# Editing a minibinder against an ATP-cone protein

A phenylalanine sits on one helix of this target, an ATP-cone domain-containing protein from Planctomycetota, in a hydrophobic patch rimmed with charged side chains. A 70-residue minibinder was edited against that patch. All structures and binding outcomes described here were computed rather than measured.

Target sequence: MDIMSRSRKIVVNKRDGQIEAFDTAKLAGTLGRALGRSGGDISDARELARAIAIFLVRGKRRDIPSTAIFEMGLKALQHVEMSEAAEILELNHTLRNIRRKLVRVRHDDGRLTMWDKSWLVELAIRMWHVSRTTGRILAGEVEGEIISQDKPEVSRGEIIDLLNRRVAEFGLADAVPVGYETVGS

Starting binder: MFSRRELLIAFAMVLLAFVAKNGSDEIDYEEFLNMSPDEFKKLMRKAAANFGDSNDEDVRELLELFREED

A model of the two together, with the target as the first chain:
Amino acid sequence: MDIMSRSRKIVVNKRDGQIEAFDTAKLAGTLGRALGRSGGDISDARELARAIAIFLVRGKRRDIPSTAIFEMGLKALQHVEMSEAAEILELNHTLRNIRRKLVRVRHDDGRLTMWDKSWLVELAIRMWHVSRTTGRILAGEVEGEIISQDKPEVSRGEIIDLLNRRVAEFGLADAVPVGYETVGS
Amino acid sequence: MFSRRELLIAFAMVLLAFVAKNGSDEIDYEEFLNMSPDEFKKLMRKAAANFGDSNDEDVRELLELFREED
């Protein structure tokens, strides 16, 4: 019925090969935080994100580089004379990249290791029989939430809890818990 | 010169024109990203001069959204 419900799935390709579903509300949130910090009208973020979403949906590409999405947001703010919000958006982008490199995982024995989501991708595939693409999407959403918390470390238990919540929200359409399919077949 | 609302609408109309112009996935967003600020501003001024209704469903939906401010 509207652009967000027009059911064309657009996939965002990240530089490291990771995959994320395009989400208009996520883009609106990112632009809105920049507008709020610049003293602008946050409702403009929704309108700008919807304009970009309509543009992407009417295009024929089904996969878009994540850098292109960021640049579209940045240029949108610049073109509508919201340059302070554009500067804040760029700063937040840089800080987010720095935070990703700094987050540590606390293990049960107290060791701290670098954040590495590959084991989370493998866990999602093994436990819920999702595709590698779906596993990467789930792991990317967990990573995004961890980074947004702006904490220097996260426990393995917290990471697994976040994955479980994301699977419950998004992954049940095609996922079969271990044991169910073999029993019902 | 342009109000905030007029800028937003003109921006959206320019984006939709990029989609119609080439019909190629690889060109659609790259043309937007590669256009100079001055050229984009000229397109926004042309769009603003023609704020009349459009038969395109997506354009109509966008214009209705922007009009709800009042």

In the starting model, the binder's first helix lay across the target's Leu48, Ala51, Ile54 and that phenylalanine, Phe55. Its second helix covered the target around Met72, its third reached His79, and its fourth ran past Glu47 and Arg50. Each round applied substitutions to the template, meaning the best design so far.

## Round 1: L8I/L62V

The binder's Leu8, in helix 1, touched the target's Asp44 and Leu48, while Leu62, in helix 4, touched target Ile54. Our model suggested that L8I/L62V enhanced recognition, and the pair entered the template.

Ile8 kept both neighbors and also reached target Val80. Val62 had no lasting contact, and binder Asp25 left target Lys60. Isoleucine's branching may have fitted well, but either substitution could have been responsible.

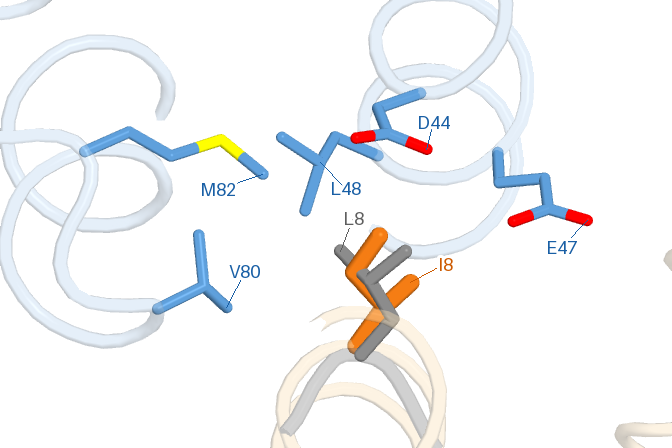
L8I beside target Asp44, Leu48 and Val80, with the old side chain gray, the new one orange and target residues blue. Here and below, any dashes link polar atoms that lie close in one sampled model; the text goes by what most predictions agree on, which may be fewer bonds.

## Round 2: R5F/D28S/Y29L/F40Y

Binder Arg5 formed a salt bridge with target Glu47, and the loop residue Asp28 hydrogen-bonded to the backbone of target Lys60. Tyr29, in helix 2, nestled among the target's Phe55, Ile64 and Met72, while Phe40, in helix 3, met target His79. The variant was predicted to associate far less readily than the template.

No reliable binding arrangement emerged. Losing a charge pair and a well-surrounded aromatic ring could explain that, though the individual effects were inseparable.

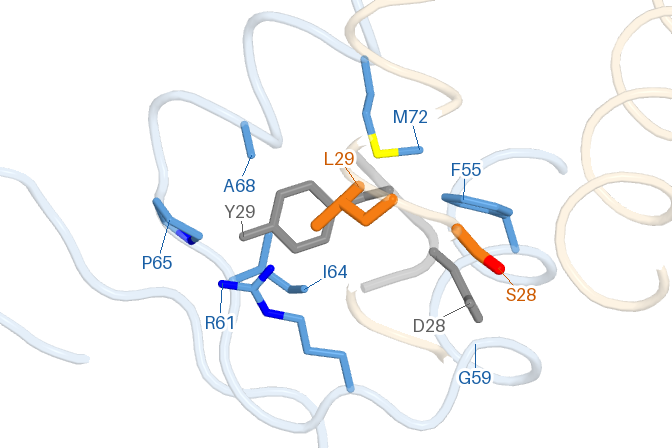
Y29L and D28S near target Phe55, Arg61, Ile64 and Met72.

## Round 3: M35L

Met35, in the binder's loop after helix 2, had no persistent contact with the target. With M35L, the binder was expected to bind less readily, so methionine stayed.

Leu35 only grazed target Lys75, and the contacts did not explain the decline.

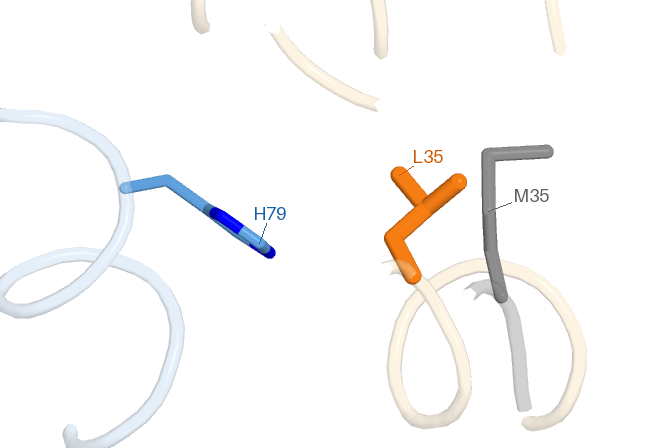
M35L near target His79.

## Round 4: R4N/S24A/L33A/P37L

Binder Arg4 paired with the target's Asp41 and Asp44, and Leu33, in helix 2, rested on target Ala68, Glu71, Met72 and Lys75. Binder Ser24 and Pro37 brushed target Lys60 and His79, respectively. Our model suggested that these substitutions severely hindered recognition, and they were dropped.

The variant could not be placed with confidence. Asparagine lacks arginine's charge and alanine covers less surface than leucine, making R4N and L33A plausible suspects.

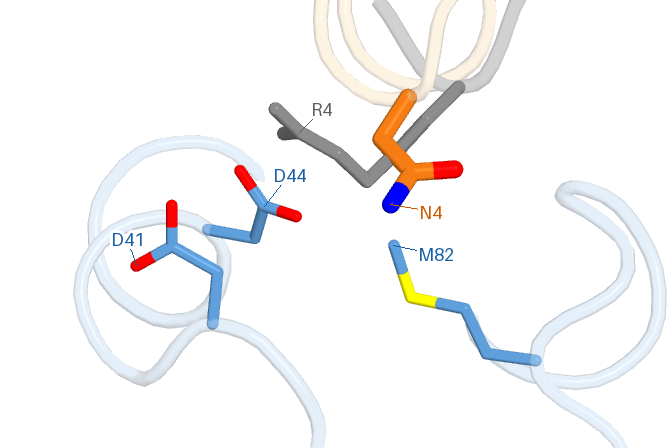
R4N beside target Asp41, Asp44 and Met82.

## Round 5: L7R/L15M/D58Y/E69H

In helix 1, Leu7 touched the target's Val80 and Glu81, and Leu15 touched its Ala51 and Phe55. Binder Asp58 had no regular partner, while Glu69 formed a salt bridge with target Arg46. The variant was predicted to associate more readily and became the template.

Arg7 retained leucine's packing while adding a salt bridge to Glu81 and a hydrogen bond to the Val80 backbone. Met15 lay against Phe55, Tyr58 remained unengaged, and His69 skimmed target Asp2 and Arg50. Arginine's long stem and charged tip seemed suited to this boundary between greasy and acidic surface, although it was never tested alone.

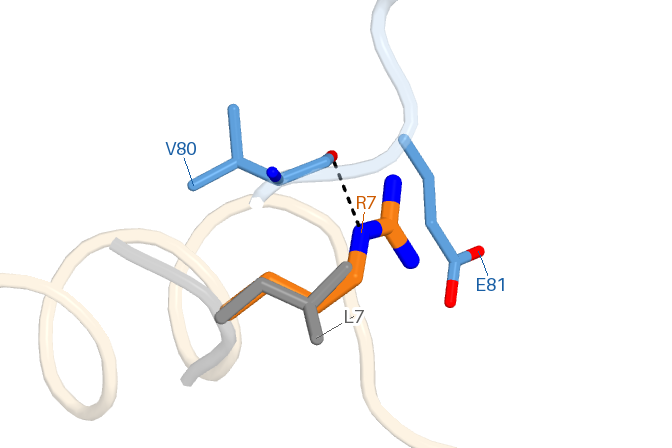
L7R beside target Val80 and Glu81.

## Round 6: L16P

Leu16, within the binder's first helix, leaned on target Ile54. Carrying L16P, the binder was expected to bind far less readily, and leucine was kept.

The prediction gave no dependable complex. Proline lacks the backbone hydrogen that helical hydrogen bonding requires, so it probably distorted a helix bearing much of the interface.

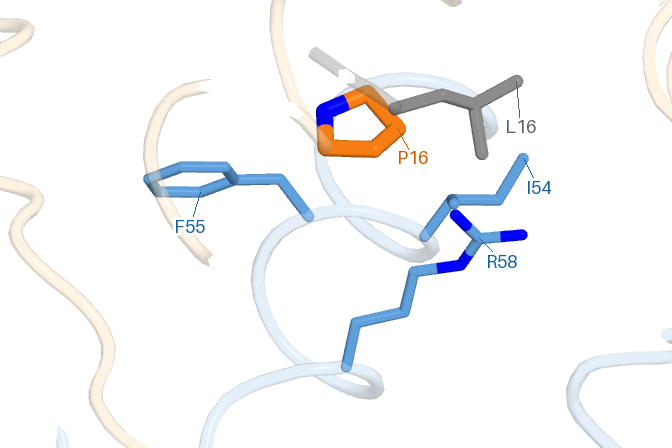
L16P near target Ile54, Phe55 and Arg58.

## Round 7: M15L/L16V/L33F/E61I

Binder Met15 and Leu16 touched target Phe55 and Ile54, respectively. Leu33 sat against the target's Ala68, Glu71 and Met72, and Glu61, in helix 4, paired with target Arg58. Our model suggested that the combination greatly impaired recognition, leaving the template unchanged.

There was no trustworthy structure to inspect. Crowding at position 33, valine's weaker preference for helices and the loss of Glu61's charge were all possible causes.

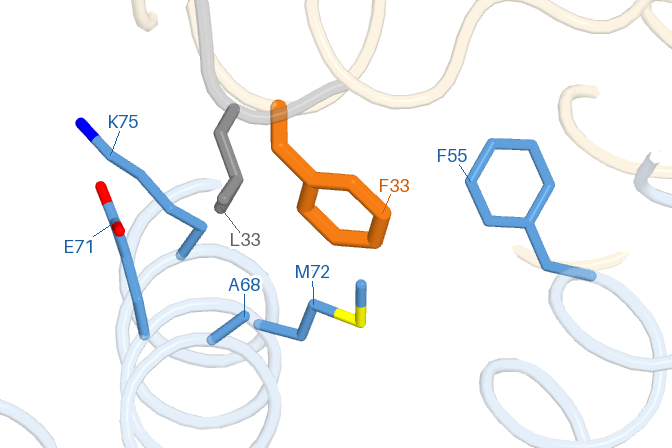
L33F among target Phe55, Ala68, Glu71, Met72 and Lys75.

## Round 8: F66M/E68Q

In the binder's fourth helix, Phe66 lay on target Glu47, and both Phe66 and Glu68 made backbone hydrogen bonds to target Arg50. The variant was predicted to associate much less readily than the template and was set aside.

Neither new residue held a contact. Some contacts appeared elsewhere, but binder Arg4 lost its salt bridge to target Asp41. The aromatic ring may have helped seat this end of the binder, though E68Q could also have contributed.

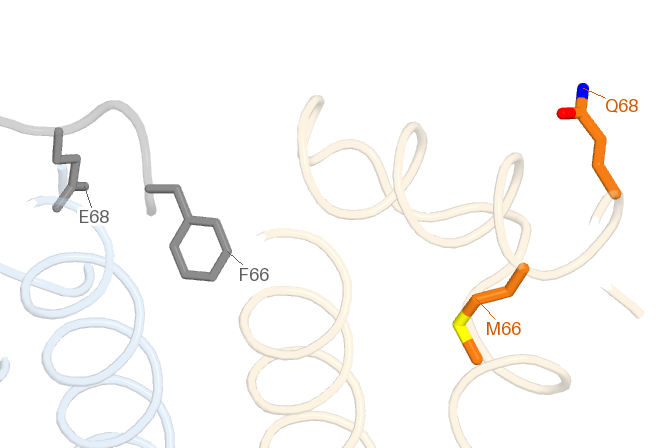
F66M and E68Q, with the old binder laid onto the new pose and no target residue close enough to draw.

## Round 9: M15R/F66L

Binder Met15 rested against target Phe55, and binder Phe66 against target Glu47. With M15R/F66L, binding was computed to be far less favorable, so neither was retained.

The binder's placement was uncertain. Arginine probably brought an unpaired charge onto the hydrophobic patch, and position 66 again lost its ring. Either might have been costly.

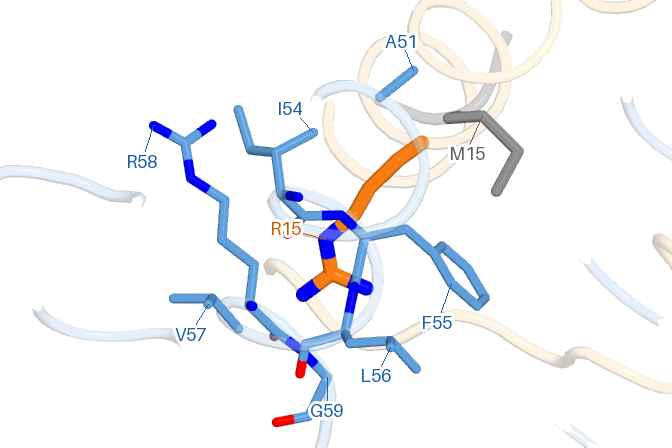
M15R near target Ala51, Ile54, Phe55 and Arg58, with the variant laid onto the earlier design's pose.

## Round 10: F40N

The binder's Phe40 pressed against target His79. Our model suggested that F40N hindered recognition, and phenylalanine stayed.

Asn40 still touched His79 and even hydrogen-bonded to it. However, the binder shifted, gaining contacts around target Gly59 and Arg61 while its Phe11 left target Leu48, Ala51 and Val80. The new polar contacts apparently did not repay that lost hydrophobic packing.

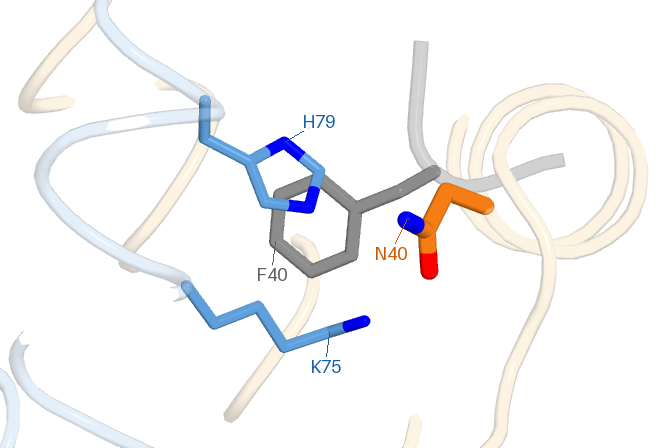
F40N beside target Lys75 and His79.

## Round 11: R5Q

Arg5, near the start of the binder's first helix, formed a salt bridge with target Glu47. With R5Q, the binder was expected to bind far less readily, so arginine remained.

Gln5 found no stable partner, and binder Leu65 and Glu68 lost contact with target Arg50, although His69 gained it. Glutamine is polar but shorter and neutral, which suggested that charge and reach mattered here.

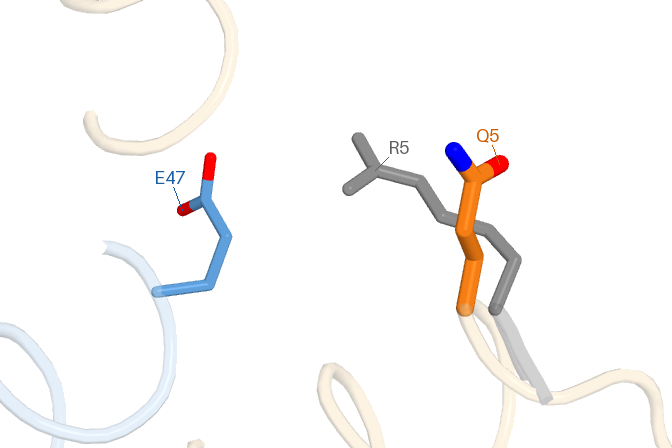
R5Q beside target Glu47.

## Round 12: L33F

Binder Leu33 fitted against the target's Ala68, Glu71 and Met72, with a backbone hydrogen bond to its Lys75. The L33F variant was predicted to associate far less readily than the template and was discarded.

No convincing complex formed in the model, perhaps because the rigid ring was too bulky for this spot. This substitution alone could therefore have accounted for round 7, though its companions there were not necessarily harmless.

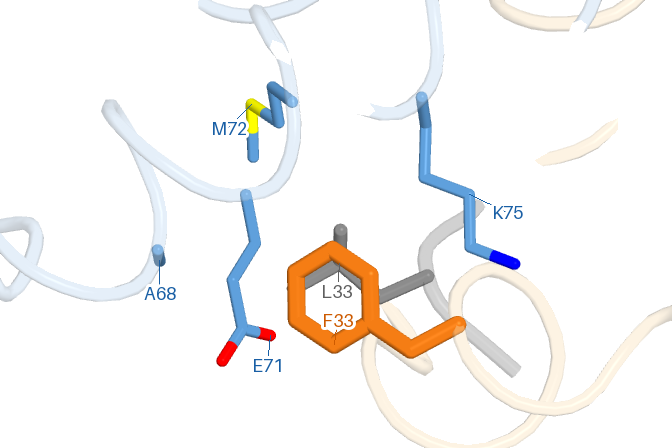
L33F beside target Ala68, Glu71, Met72 and Lys75.

## Round 13: F18L

Phe18, in the binder's first helix, touched target Phe55. Our model suggested that F18L enhanced recognition, and it joined the template.

Leu18 still touched Phe55, while binder Glu68 and Asp70 lost contacts with target Arg50 and Met4. A smaller hydrophobic side chain may have settled more comfortably against the ring, but the contacts offered no clear explanation.

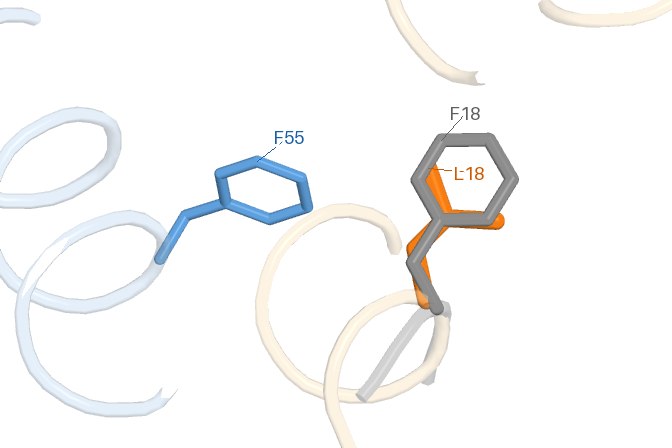
F18L beside target Phe55.

## Round 14: F11K/I27N/D28I/F40Q

Binder Phe11 occupied a pocket lined by the target's Leu48, Ala51, Ala76, His79 and Val80. In the binder's loop, Ile27 grazed target Phe55 and Asp28 paired with target Arg61, while Phe40 in helix 3 met His79. With these substitutions, the binder was expected to bind far less readily, and none was kept.

The model could not settle on a complex. Burying lysine's charge in a largely hydrophobic pocket was a likely cause, although the other changes may have added to it.

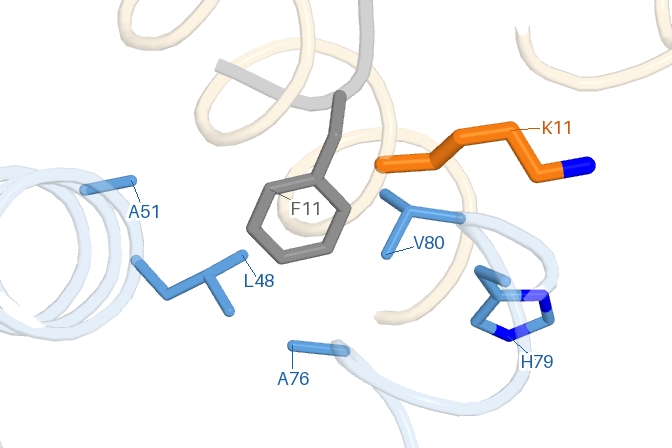
F11K among target Leu48, Ala51, Ala76, His79 and Val80.

## Round 15: I8L

Binder Ile8 touched the target's Asp44, Leu48 and Met82, and I8L restored the starting residue. The variant was predicted to associate about as readily as the template, which kept isoleucine.

Leu8 held on to Asp44 and Leu48 but not Met82. Either isomer seemed adequate in this background, a reason for caution in crediting round 1 to L8I.

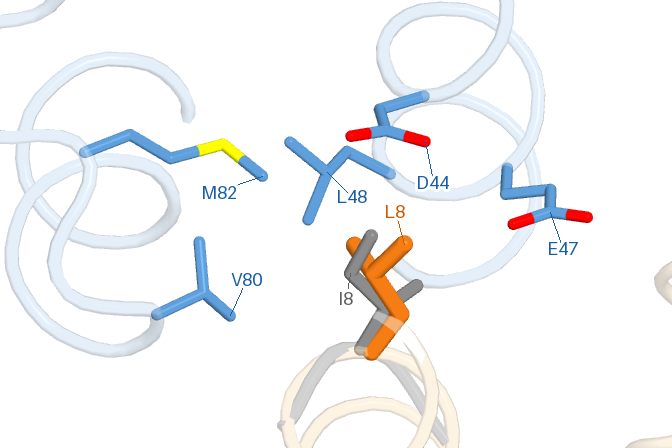
I8L near target Asp44, Leu48 and Met82.

## Round 16: V19I/N22A

Val19, in the binder's first helix, contacted target Phe55 and Arg58, while Asn22 in the following loop had no consistent target partner. Our model suggested that V19I/N22A strongly hindered recognition, and the template stood.

Ile19 touched the same residues and Ala22 remained unengaged, so the contacts left the drop unexplained. Subtle crowding or an altered loop shape were possibilities.

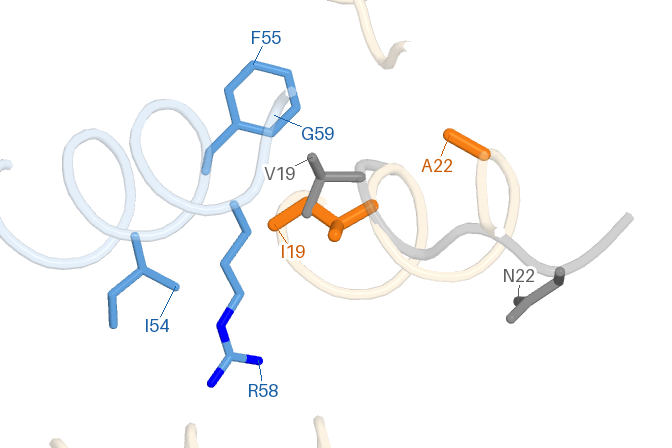
V19I and N22A near target Ile54, Phe55, Arg58 and Gly59.

## The final design

The best design came from round 13 and carried L7R/L8I/L15M/F18L/D58Y/L62V/E69H. It was predicted to bind far better than the starting binder, with a confidently modelled interface.

Final sequence: MFSRRERIIAFAMVMLALVAKNGSDEIDYEEFLNMSPDEFKKLMRKAAANFGDSNDEYVREVLELFREHD

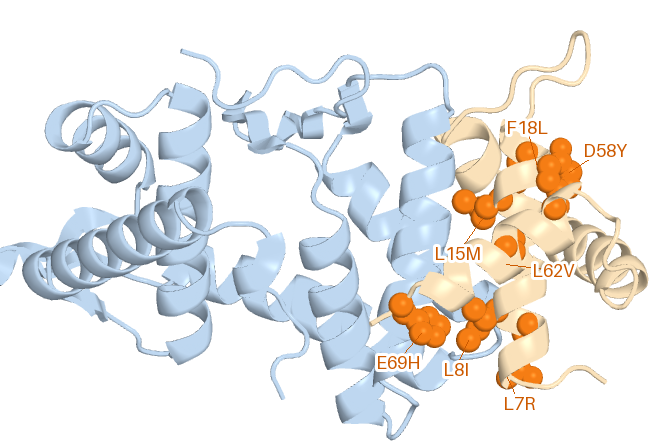
The final complex, with the target pale blue, the binder pale orange and side chains that differ from the start as orange spheres.

## What this target wants

The predictions favored a closely fitted hydrophobic center. Binder Phe11 filled the pocket between target Leu48 and Val80, while Met15, Leu18 and Val19 surrounded target Phe55. Binder Tyr29, Phe32 and Leu33 covered target Met72. Leucine was preferred to phenylalanine at binder positions 18 and 33, phenylalanine to asparagine at 40, and position 8 accepted leucine or isoleucine.

Around the rim, the favored designs offered complementary charges. Binder arginines at 4, 5 and 7 faced the target's Asp41, Asp44, Glu47 and Glu81, with the most direct evidence for Arg5. Acidic binder residues at 28, 30 and 61 met the target's Arg61 and Arg58.

The predictions argued against proline within helix 1, neutralizing position 5, enlarging position 33 and trading the ring at 40 for a hydrogen bond. Less certainly, because the substitutions came in groups, they also disfavored positive charges at binder positions 11 and 15, removing the aromatic rings at 29 and 66, and changing Val19 and Asn22 together.